# Mutating a nanobody against a Lachnospiraceae NAD(P)H-hydrate epimerase

The target is an NAD(P)H-hydrate epimerase from a Lachnospiraceae bacterium, and the sequence used may be one domain of the protein.

Target sequence: MEEYFSGNLSVPLSDCRSKCLGKKLICVAGVGNNGGDGACIAGIIKEKAIKNVETQLIVCGNLEKASWEFLYQLSVYKKLGGNVKFYKEEGDLRKEALSIDDKKSVIIVDALFGTGLAREVAGSFAALIAEMNELKSEGAVVVAVDVPSGINTDNGKVMGIAAFADATITFGYNKKGLITKTGKEYAGRVIVKDIGIPEEAYRKVMNA

The binder is a 112-residue nanobody (VHH). Both chains are numbered sequentially, so its positions follow no antibody numbering scheme.

Starting nanobody: EVQLVESGGGLVQAGGSLRLSCVASGITLEGNVLAWYRQPPGNERDWVATIFDGVTNYADSVKGRFTVSRDNAKNTLYLQMNSLEPEDTATYYCWDAFNQIWGQGTLVTVSS

Folding the sequences together gives this model.
Amino acid sequence: MEEYFSGNLSVPLSDCRSKCLGKKLICVAGVGNNGGDGACIAGIIKEKAIKNVETQLIVCGNLEKASWEFLYQLSVYKKLGGNVKFYKEEGDLRKEALSIDDKKSVIIVDALFGTGLAREVAGSFAALIAEMNELKSEGAVVVAVDVPSGINTDNGKVMGIAAFADATITFGYNKKGLITKTGKEYAGRVIVKDIGIPEEAYRKVMNA
Amino acid sequence: EVQLVESGGGLVQAGGSLRLSCVASGITLEGNVLAWYRQPPGNERDWVATIFDGVTNYADSVKGRFTVSRDNAKNTLYLQMNSLEPEDTATYYCWDAFNQIWGQGTLVTVSS
């Protein structure tokens, strides 16, 4: 993820430190393992102290249903001084995207759902995805973790609603659903990493 | 050296109250996701409550009767249990997500 932000955007985060004023990275995370990966990414950015990048984690879902990996990553992000909010209603994401400066670049990390999505997206998750899509249409950059949330990884079908990503960083192998006509349309530029966010890289960051 | 130690369990009549404590040593609880779990006799460990950054969540079976809280100065997690029922009989464990550790548990027995 870090290398993607520095290498694959037209204005990489590392290159913006001296030339660009303020970027905001907003991670929208579900409470499962994909959300844990999102929280991990936000923590890496926070820990590296990229001074012109503000981070915000927005959590959608109940901590009761959270995976143990997500709860761990949430604690890590908070102890690094990260800002955490829980998604309550339509408008909560937009408020974060525009709360500082209308001229700032906004990067949204879509970590709501990964490969485990089995039912149509509804409720607060659907509202959050709709806000991401609106913000993208207004110029925000959306990067999906593993799969655009709402896309079925096997067949590329939209499960109710799905996030339109500018890029998708997928782990292990390219998913069958991401190479379909519909999947390509939602996934944007697909970058395959041979393994997930490596536990070694994660632990290296946490131990630094 | 890193430990969570529960206390405050015991025998109580239905309708009564207990307050459980979980004292941490060797770690700081502030900023962590903390939870209470319980294991009824002969059953699996069930989630009871979670607290993170002032936000609390409860299992439906205890909502309105149990309150989780934290005292950062004492490095202690609490579970206030009111209107206890025989179904609340279990060993109660505290858990810290950041360190991924459990306490030893404290037994609560609710008699009818």
């Amino acid at each position: 993820m870090e290398e993607y932000f520095s290498g694959n955007l037209s204005v990489p985060l590392s290159d913006c430190r001296s030339k660009c004023l303020g970027k905001k990275l907003i991670c929208v995370a579900g409470v499962g393992n994909n959300g844990g990966d999102g929280a991990c990414i936000a923590g890496i950015i926070k820990e590296k102290a990229i001074k012109n990048v503000e981070t915000q984690l927005i959590v959608c879902g109940n901590l009761e249903k959270a995976s143990w990996e997500f709860l761990y990553q949430l604690s890590v992000y908070k102890k690094l001084g990260g800002n955490v909010k829980f998604y309550k209603e339509e408008g909560d994401l937009r408020k974060e995207a525009l709360s500082i400066d209308d001229k700032k670049s906004v990067i949204i990390v879509d970590a709501l759902f990964g490969t485990g999505l089995a039912r149509e997206v509804a409720g607060s998750f659907a509202a959050l995805i709709a806000e991401m899509n609106e913000l993208k249409s207004e110029g925000a950059v959306v990067v999906a973790v593993d799969v655009p949330s709402g896309i079925n990884t096997d067949n590329g079908k939209v499960m109710g609603i799905a996030a339109f990503a500018d890029a998708t960083i997928t782990f292990g192998y390219n998913k069958k659903g991401l190479i379909t006509k519909t999947g390509k349309e939602y996934a944007g530029r697909v970058i395959v990493k041979d393994i997930g966010i490596p536990e070694e890289a994660y632990r290296k960051v946490m131990n630094a | 050296e890193v430990q969570l130690v529960e206390s405050g369990g015991g025998l109580v009549q239905a309708g009564g109250s207990l307050r459980l404590s979980c004292v941490a040593s060797g770690i700081t609880l502030e900023g962590n996701v903390l939870a209470w779990y319980r294991q009824p006799p002969g059953n699996e460990r069930d989630w009871v409550a979670t607290i993170f950054d002032g936000v609390t969540n409860y299992a439906d079976s205890v909502k309105g009767r149990f309150t989780v809280s934290r005292d950062n100065a004492k490095n202690t997690l609490y579970l206030q249990m009111n209107s206890l029922e025989p179904e609340d009989t279990a060993t109660y464990y505290c858990w810290d997500a950041f360190n991924q550790i459990w306490g030893q548990g404290t037994l609560v027995t609710v008699s009818s």

The site centres on a target helix that presents W68, L71, Y72, L74, S75, V76, K78 and K79, running from aromatic and aliphatic side chains to a positively charged end. Beside it lie a strand carrying V84 and F86 and a loop carrying N62, L63 and E64.

Every structure and outcome here comes from a prediction model, and no binding has been measured. Each variant is compared with the parent sequence, meaning the best design up to that point.

## F52D

The first mutation puts aspartate in place of F52 in the nanobody's CDR2, whose ring sits among the target's L74, K78, V84 and F86. The variant scores far below the parent sequence, and the model cannot place it on the target with confidence. Aspartate could in principle pair with K78, but it probably leaves a largely hydrophobic patch uncovered while bringing a charge against it.

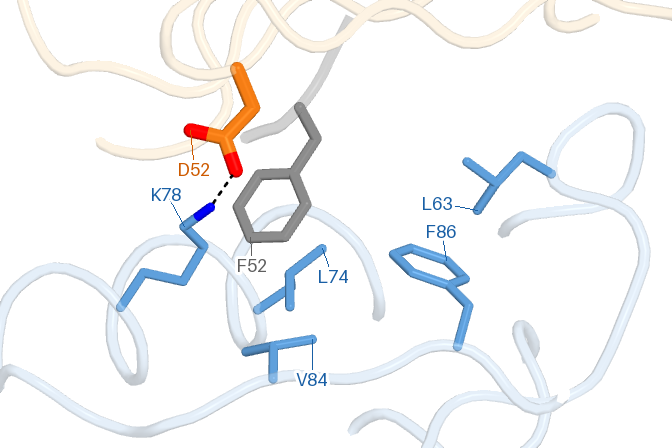
F52D near target L63, L74, K78, V84 and F86, with the old side chain in gray, the new one in orange and target residues in blue. Here and below, any dashes link polar atoms that lie close in one sampled model; the text goes by what most predictions agree on, which may be fewer bonds.

## F52R

Arginine now replaces the same ring between the target's helix and strand. This variant also ranks far lower, with no dependable binding pose. Arginine has the length to cover some of the patch, but it would put a positive charge beside target K78. Since both charges fare badly, the loss of the nonpolar ring is the likelier common cause.

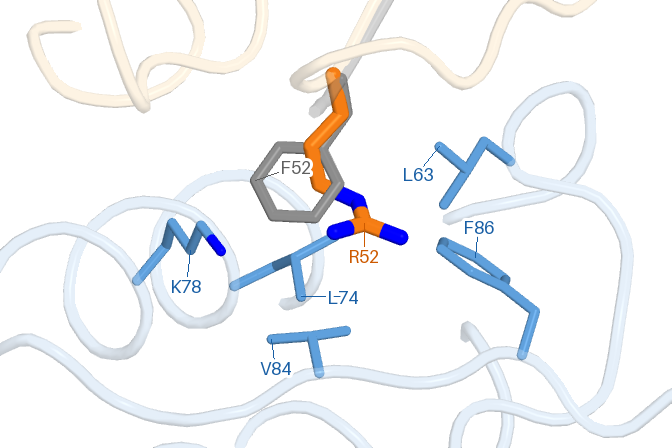
F52R laid onto the parent's pose, with target L63, L74, K78, V84 and F86.

## N32E

In CDR1, nanobody N32 hydrogen-bonds to target K79, and the mutation makes it a longer, negatively charged glutamate. The result falls far below the parent sequence, and its placement is uncertain. A salt bridge to the lysine looks plausible on paper, but the extra length may not suit a spot that asparagine already reaches.

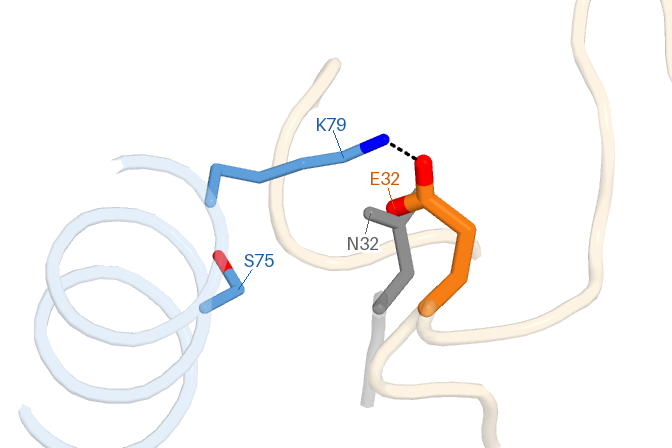
N32E with target S75 and K79.

## V33L

Nanobody V33, also in CDR1, rests against target L71 and L74 while its backbone hydrogen-bonds to S75. Leucine keeps the position hydrophobic and adds a carbon. It ranks far lower than the parent sequence and yields no reliable complex. With the backbone this close to the helix, there may be too little room for a longer side chain.

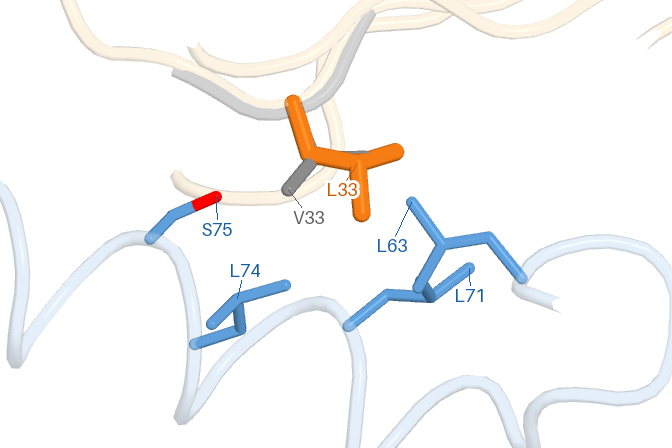
V33L superimposed on the parent's pose, beside target L63, L71, L74 and S75.

## F52Y

Tyrosine adds a hydroxyl to the CDR2 ring that contacts target L74, K78, V84 and F86. The variant scores far below the parent sequence, again without a trustworthy pose. Being aromatic is evidently not enough here. The tip of the ring may point into a snug, nonpolar space where a hydroxyl finds neither room nor a partner.

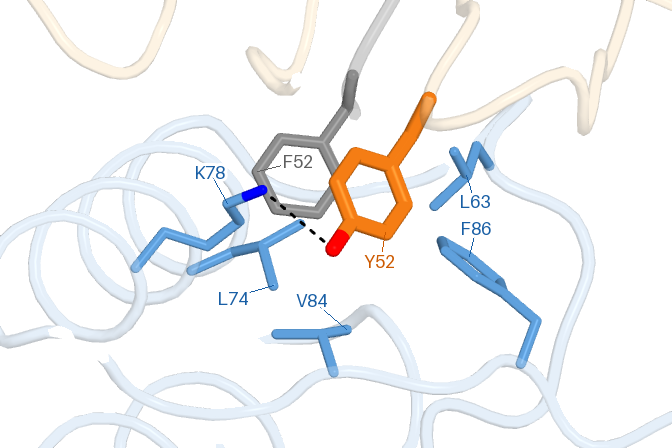
F52Y among target L63, L74, K78, V84 and F86.

## V33A

Alanine trims the CDR1 valine that touches target L71 and L74 down to a methyl group. This variant ranks far lower, and the model settles on no convincing arrangement of the two chains. In this parent sequence, the valine's contact with the leucines may be needed to hold the nanobody in place.

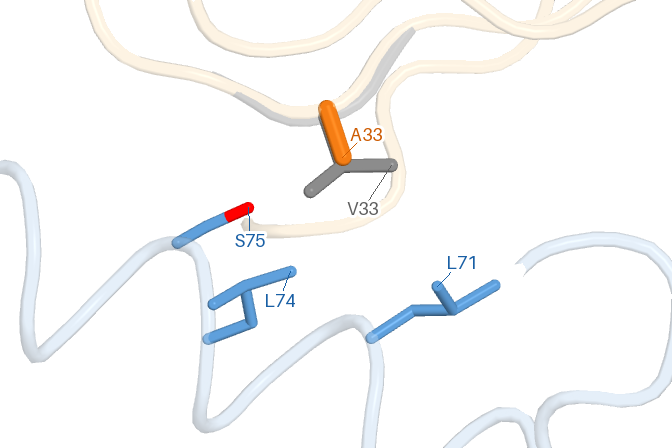
V33A laid onto the parent's pose, with target L71, L74 and S75.

## A97D

Nanobody A97 in CDR3 touches target L71, and aspartate replaces its methyl with a short acidic side chain. The variant scores below the parent sequence and has no well-defined pose. A carboxylate facing leucine would lose contact with water and gain no compensating charge, which probably accounts for the drop.

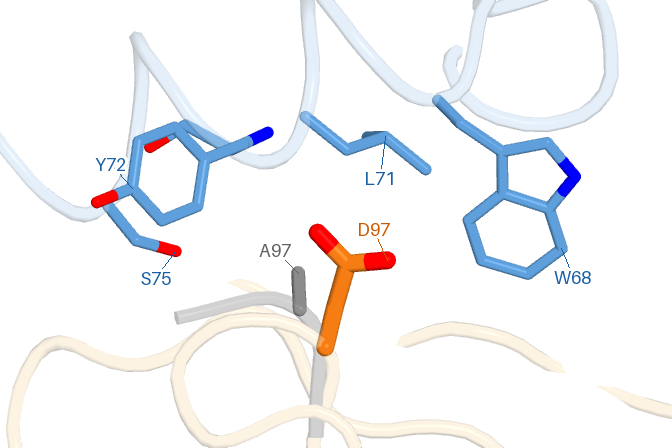
A97D beside target W68, L71, Y72 and S75.

## W95F

W95, in the nanobody's CDR3, lies against target W68 and L71. Phenylalanine keeps an aromatic ring there but offers less surface. The variant ranks far lower than the parent sequence, and its docking is unreliable. The broader indole may be needed to reach W68, or to support the shape of CDR3 itself.

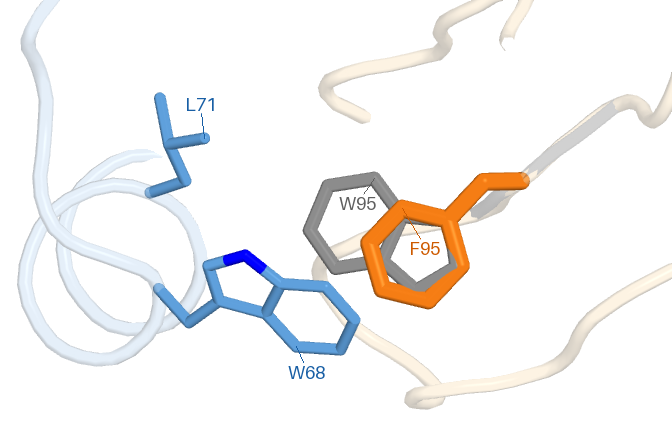
W95F overlaid on the parent's pose, with target W68 and L71.

## Y58K

Y58 in the nanobody's CDR2 only grazes target E64, and the mutation offers that acid a lysine. The variant comes out far below the parent sequence, with no credible pose. So marginal a contact does not explain so large a loss.

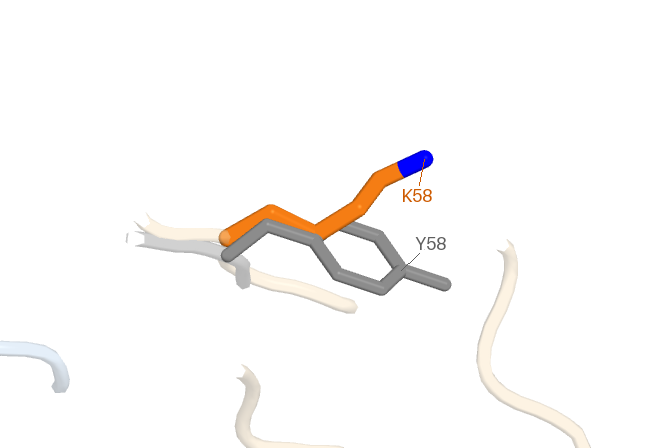
Y58K, with no target residue close enough to be drawn.

## F98Y

Nanobody F98 in CDR3 lies along target S75, V76 and K79, and tyrosine adds a hydroxyl to its ring. The variant scores above the parent sequence, so F98Y is carried forward. Y98 touches the same residues, and no new hydrogen bond accounts for the gain. This partly polar stretch of helix may simply accommodate a hydroxyl better than the hydrophobic patch around F52 does.

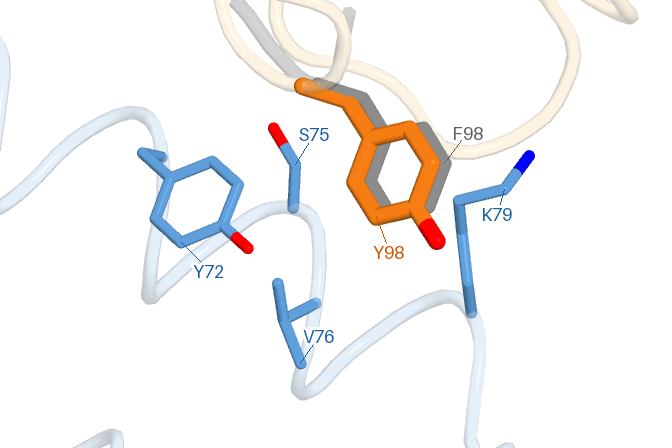
F98Y against target Y72, S75, V76 and K79.

## Q100E

On the F98Y background, nanobody Q100 in CDR3 touches target Y72. Glutamate has nearly the same shape but carries a negative charge. This variant ranks far lower than the parent sequence. E100 makes no consistent contact with the target, perhaps because a carboxylate is better off in water than against an aromatic ring.

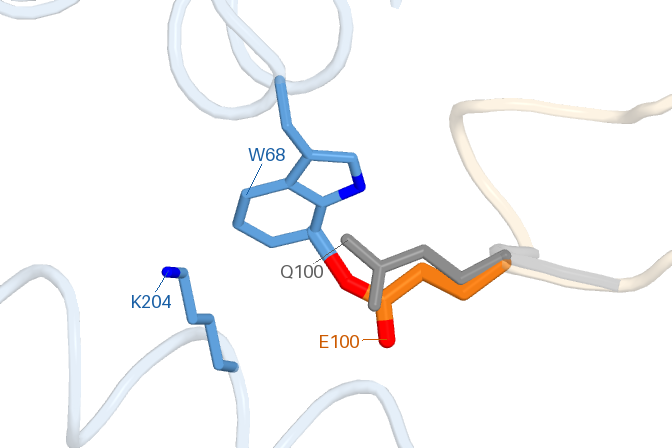
Q100E with the parent nanobody laid onto the new pose, showing target W68 and K204.

## A97Y

The small CDR3 alanine that touches target L71 becomes a tyrosine. The variant ranks higher, and the parent sequence becomes A97Y/F98Y.

Y97 keeps the contact with L71 and also reaches target W68. Elsewhere, nanobody N57 comes against target L63, while W95 loses touch with L71 and D53 no longer packs closely against K78. The ring probably covers hydrophobic surface that alanine leaves open, taking over some of W95's role. That reading also fits the poorer result with aspartate here.

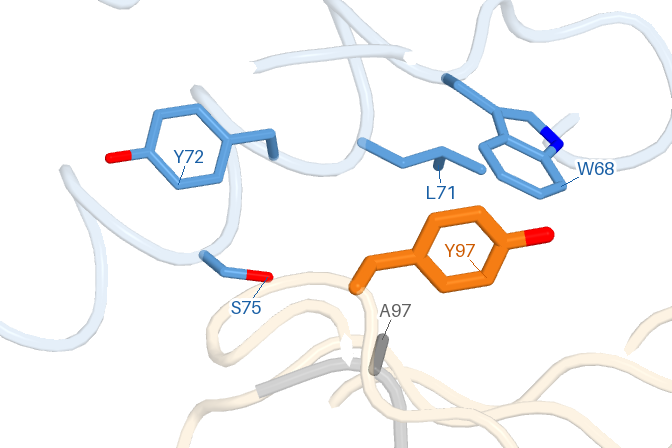
A97Y beside target W68, L71, Y72 and S75.

## V33A on the A97Y/F98Y background

Alanine again replaces nanobody V33, which still contacts target L71 and L74 and hydrogen-bonds through its backbone to S75. This time the variant scores above the parent sequence, and V33A joins the two tyrosines.

A33 gives up L74 but keeps both the L71 contact and the bond to S75. In CDR2, T50 regains a contact with target L63 that the starting design has, and N57 forms a hydrogen bond to the L63 backbone. With Y97 now covering L71, the valine's bulk may be dispensable, and removing it may let CDR2 settle closer. The two V33A variants differ by both tyrosines, however, so neither alone can be credited with the reversal.

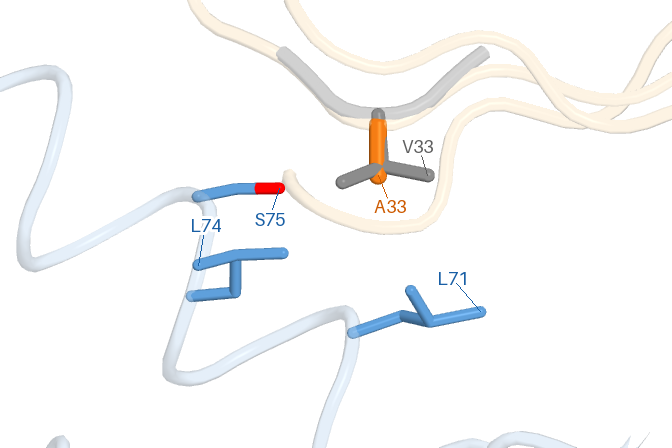
V33A with target L71, L74 and S75.

## Y98V

Valine replaces the CDR3 tyrosine that spans target S75, V76 and K79. The variant drops far below the parent sequence. V98 touches only S75, which suggests that a short hydrophobic side chain cannot stand in for a ring that extends to V76 and K79.

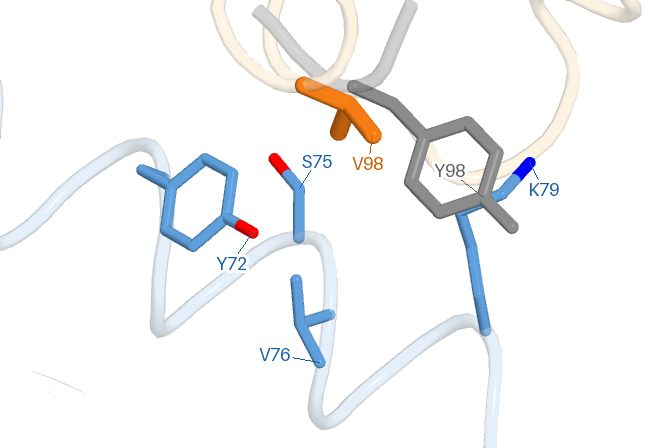
Y98V next to target Y72, S75, V76 and K79.

## N32S

Nanobody N32 now both hydrogen-bonds to target K79 and rests against it. Serine is shorter and still polar. The variant scores about level with the parent sequence, which keeps N32. S32 preserves the hydrogen bond without the packing. Together with the earlier glutamate result, this suggests that a compact, neutral partner for K79 is what counts.

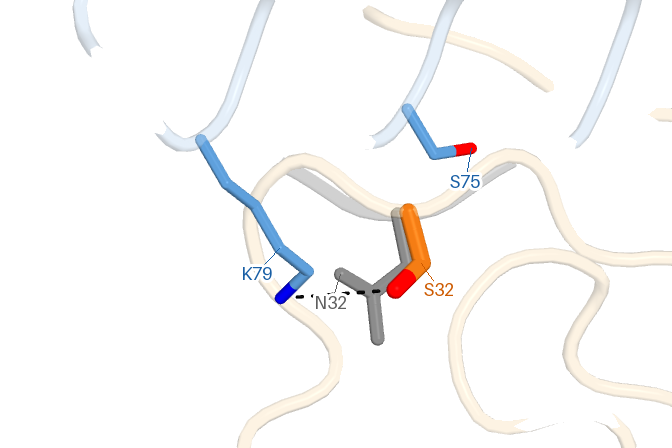
N32S with target S75 and K79.

## V55E

V55 in the nanobody's CDR2 contacts target L63 and F86, and the mutation turns it into glutamate. The ranking is essentially unchanged, and the mutation is not kept. E55 stays against F86, loses L63 and forms a salt bridge with target K88. The new charge pair may roughly offset the lost hydrophobic contact.

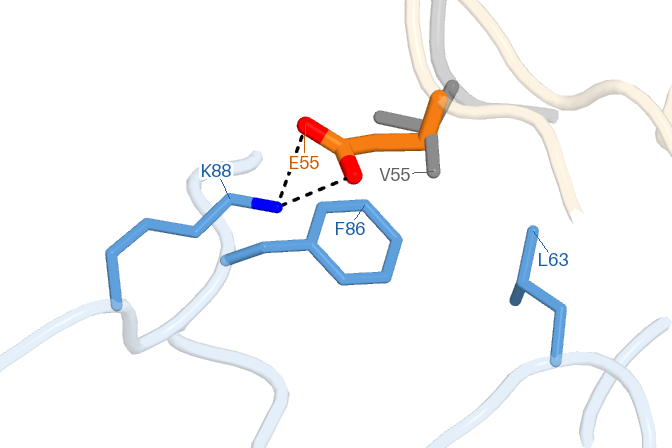
V55E near target L63, F86 and K88.

## D53E

Nanobody D53 in CDR2 forms a salt bridge with target K78, and glutamate lengthens it by one methylene. The variant ranks alongside the parent sequence, so D53 stays. E53 retains the salt bridge and also lies against the lysine, while nanobody N57 picks up a packing contact with target N62. The added contacts bring no clear gain, and the flexible lysine can probably meet either acid.

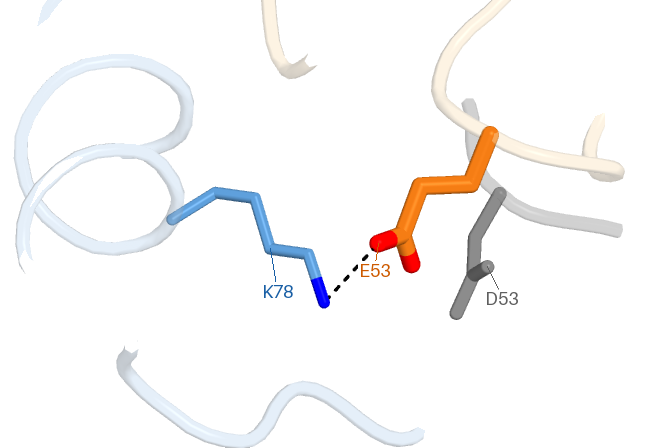
D53E with target K78.

## Y98T

Threonine replaces the CDR3 ring lying across target S75, V76 and K79, keeping a hydroxyl on a much smaller side chain. The variant scores far below the parent sequence.

T98 touches and hydrogen-bonds to S75 but reaches neither V76 nor K79. Nanobody Q100 returns to target Y72, yet A33 loses both its L71 contact and its backbone bond to S75, and T50 loses L63. As with valine, the missing ring is the likely cause, and here the disturbance spreads to the other CDRs.

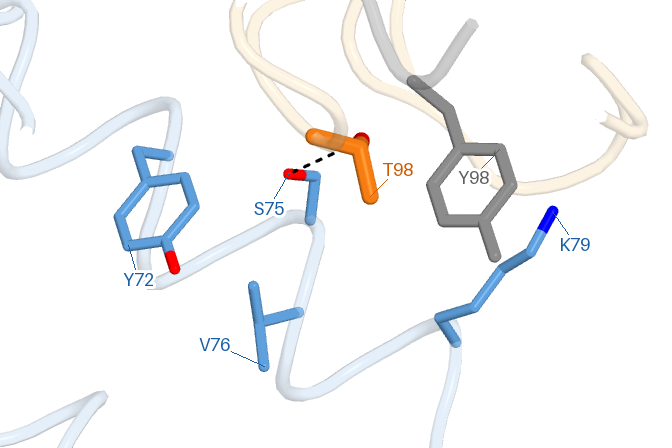
Y98T next to target Y72, S75, V76 and K79.

## V33A/A97Y/F98Y

The best design overall carries these three mutations. It ranks far higher than the starting nanobody, and its interface is predicted with confidence.

Final sequence: EVQLVESGGGLVQAGGSLRLSCVASGITLEGNALAWYRQPPGNERDWVATIFDGVTNYADSVKGRFTVSRDNAKNTLYLQMNSLEPEDTATYYCWDYYNQIWGQGTLVTVSS

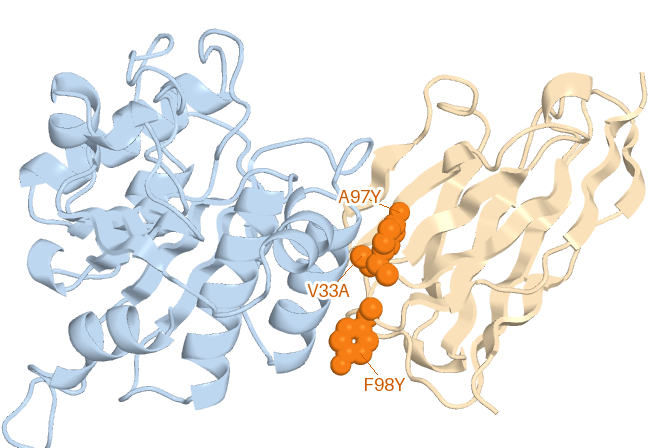
The whole final complex, with the target in pale blue, the nanobody in pale orange and the side chains that differ from the start as orange spheres.

## What the predictions favor on this target

The predictions favor aromatic coverage of the target helix by CDR3. Nanobody W95 and Y97 cover target W68, Y97 also covers L71, and Y98 spans S75, V76 and K79. Position 95 prefers tryptophan to phenylalanine, and position 97 prefers tyrosine to alanine or aspartate. Position 98 needs a ring, with tyrosine ahead of phenylalanine and short side chains best avoided.

In CDR2, the model favors phenylalanine at 52 against target L74, K78, V84 and F86, where either charge or even an added hydroxyl costs heavily. Either acid at 53 can pair with K78, and position 55 accepts valine or glutamate. Nanobody T50 and N57 meet the target loop at L63, with N57 also bonding to N62, though neither position is tested by mutation.

In CDR1, a small neutral hydrogen-bonding residue at 32 suits target K79, which also bonds to the backbone of nanobody T28 and E30. Position 33 favors alanine with both CDR3 tyrosines present, but valine over alanine or leucine in the starting design, so it should be judged together with CDR3.

New charges are predicted to be poor choices at 32, 52, 97 and 100, as is lysine at 58, even where an opposite charge lies nearby. Nanobody framework W47 rests against target E64, and D60 sits close to that same acid, a possible repulsion that remains untested.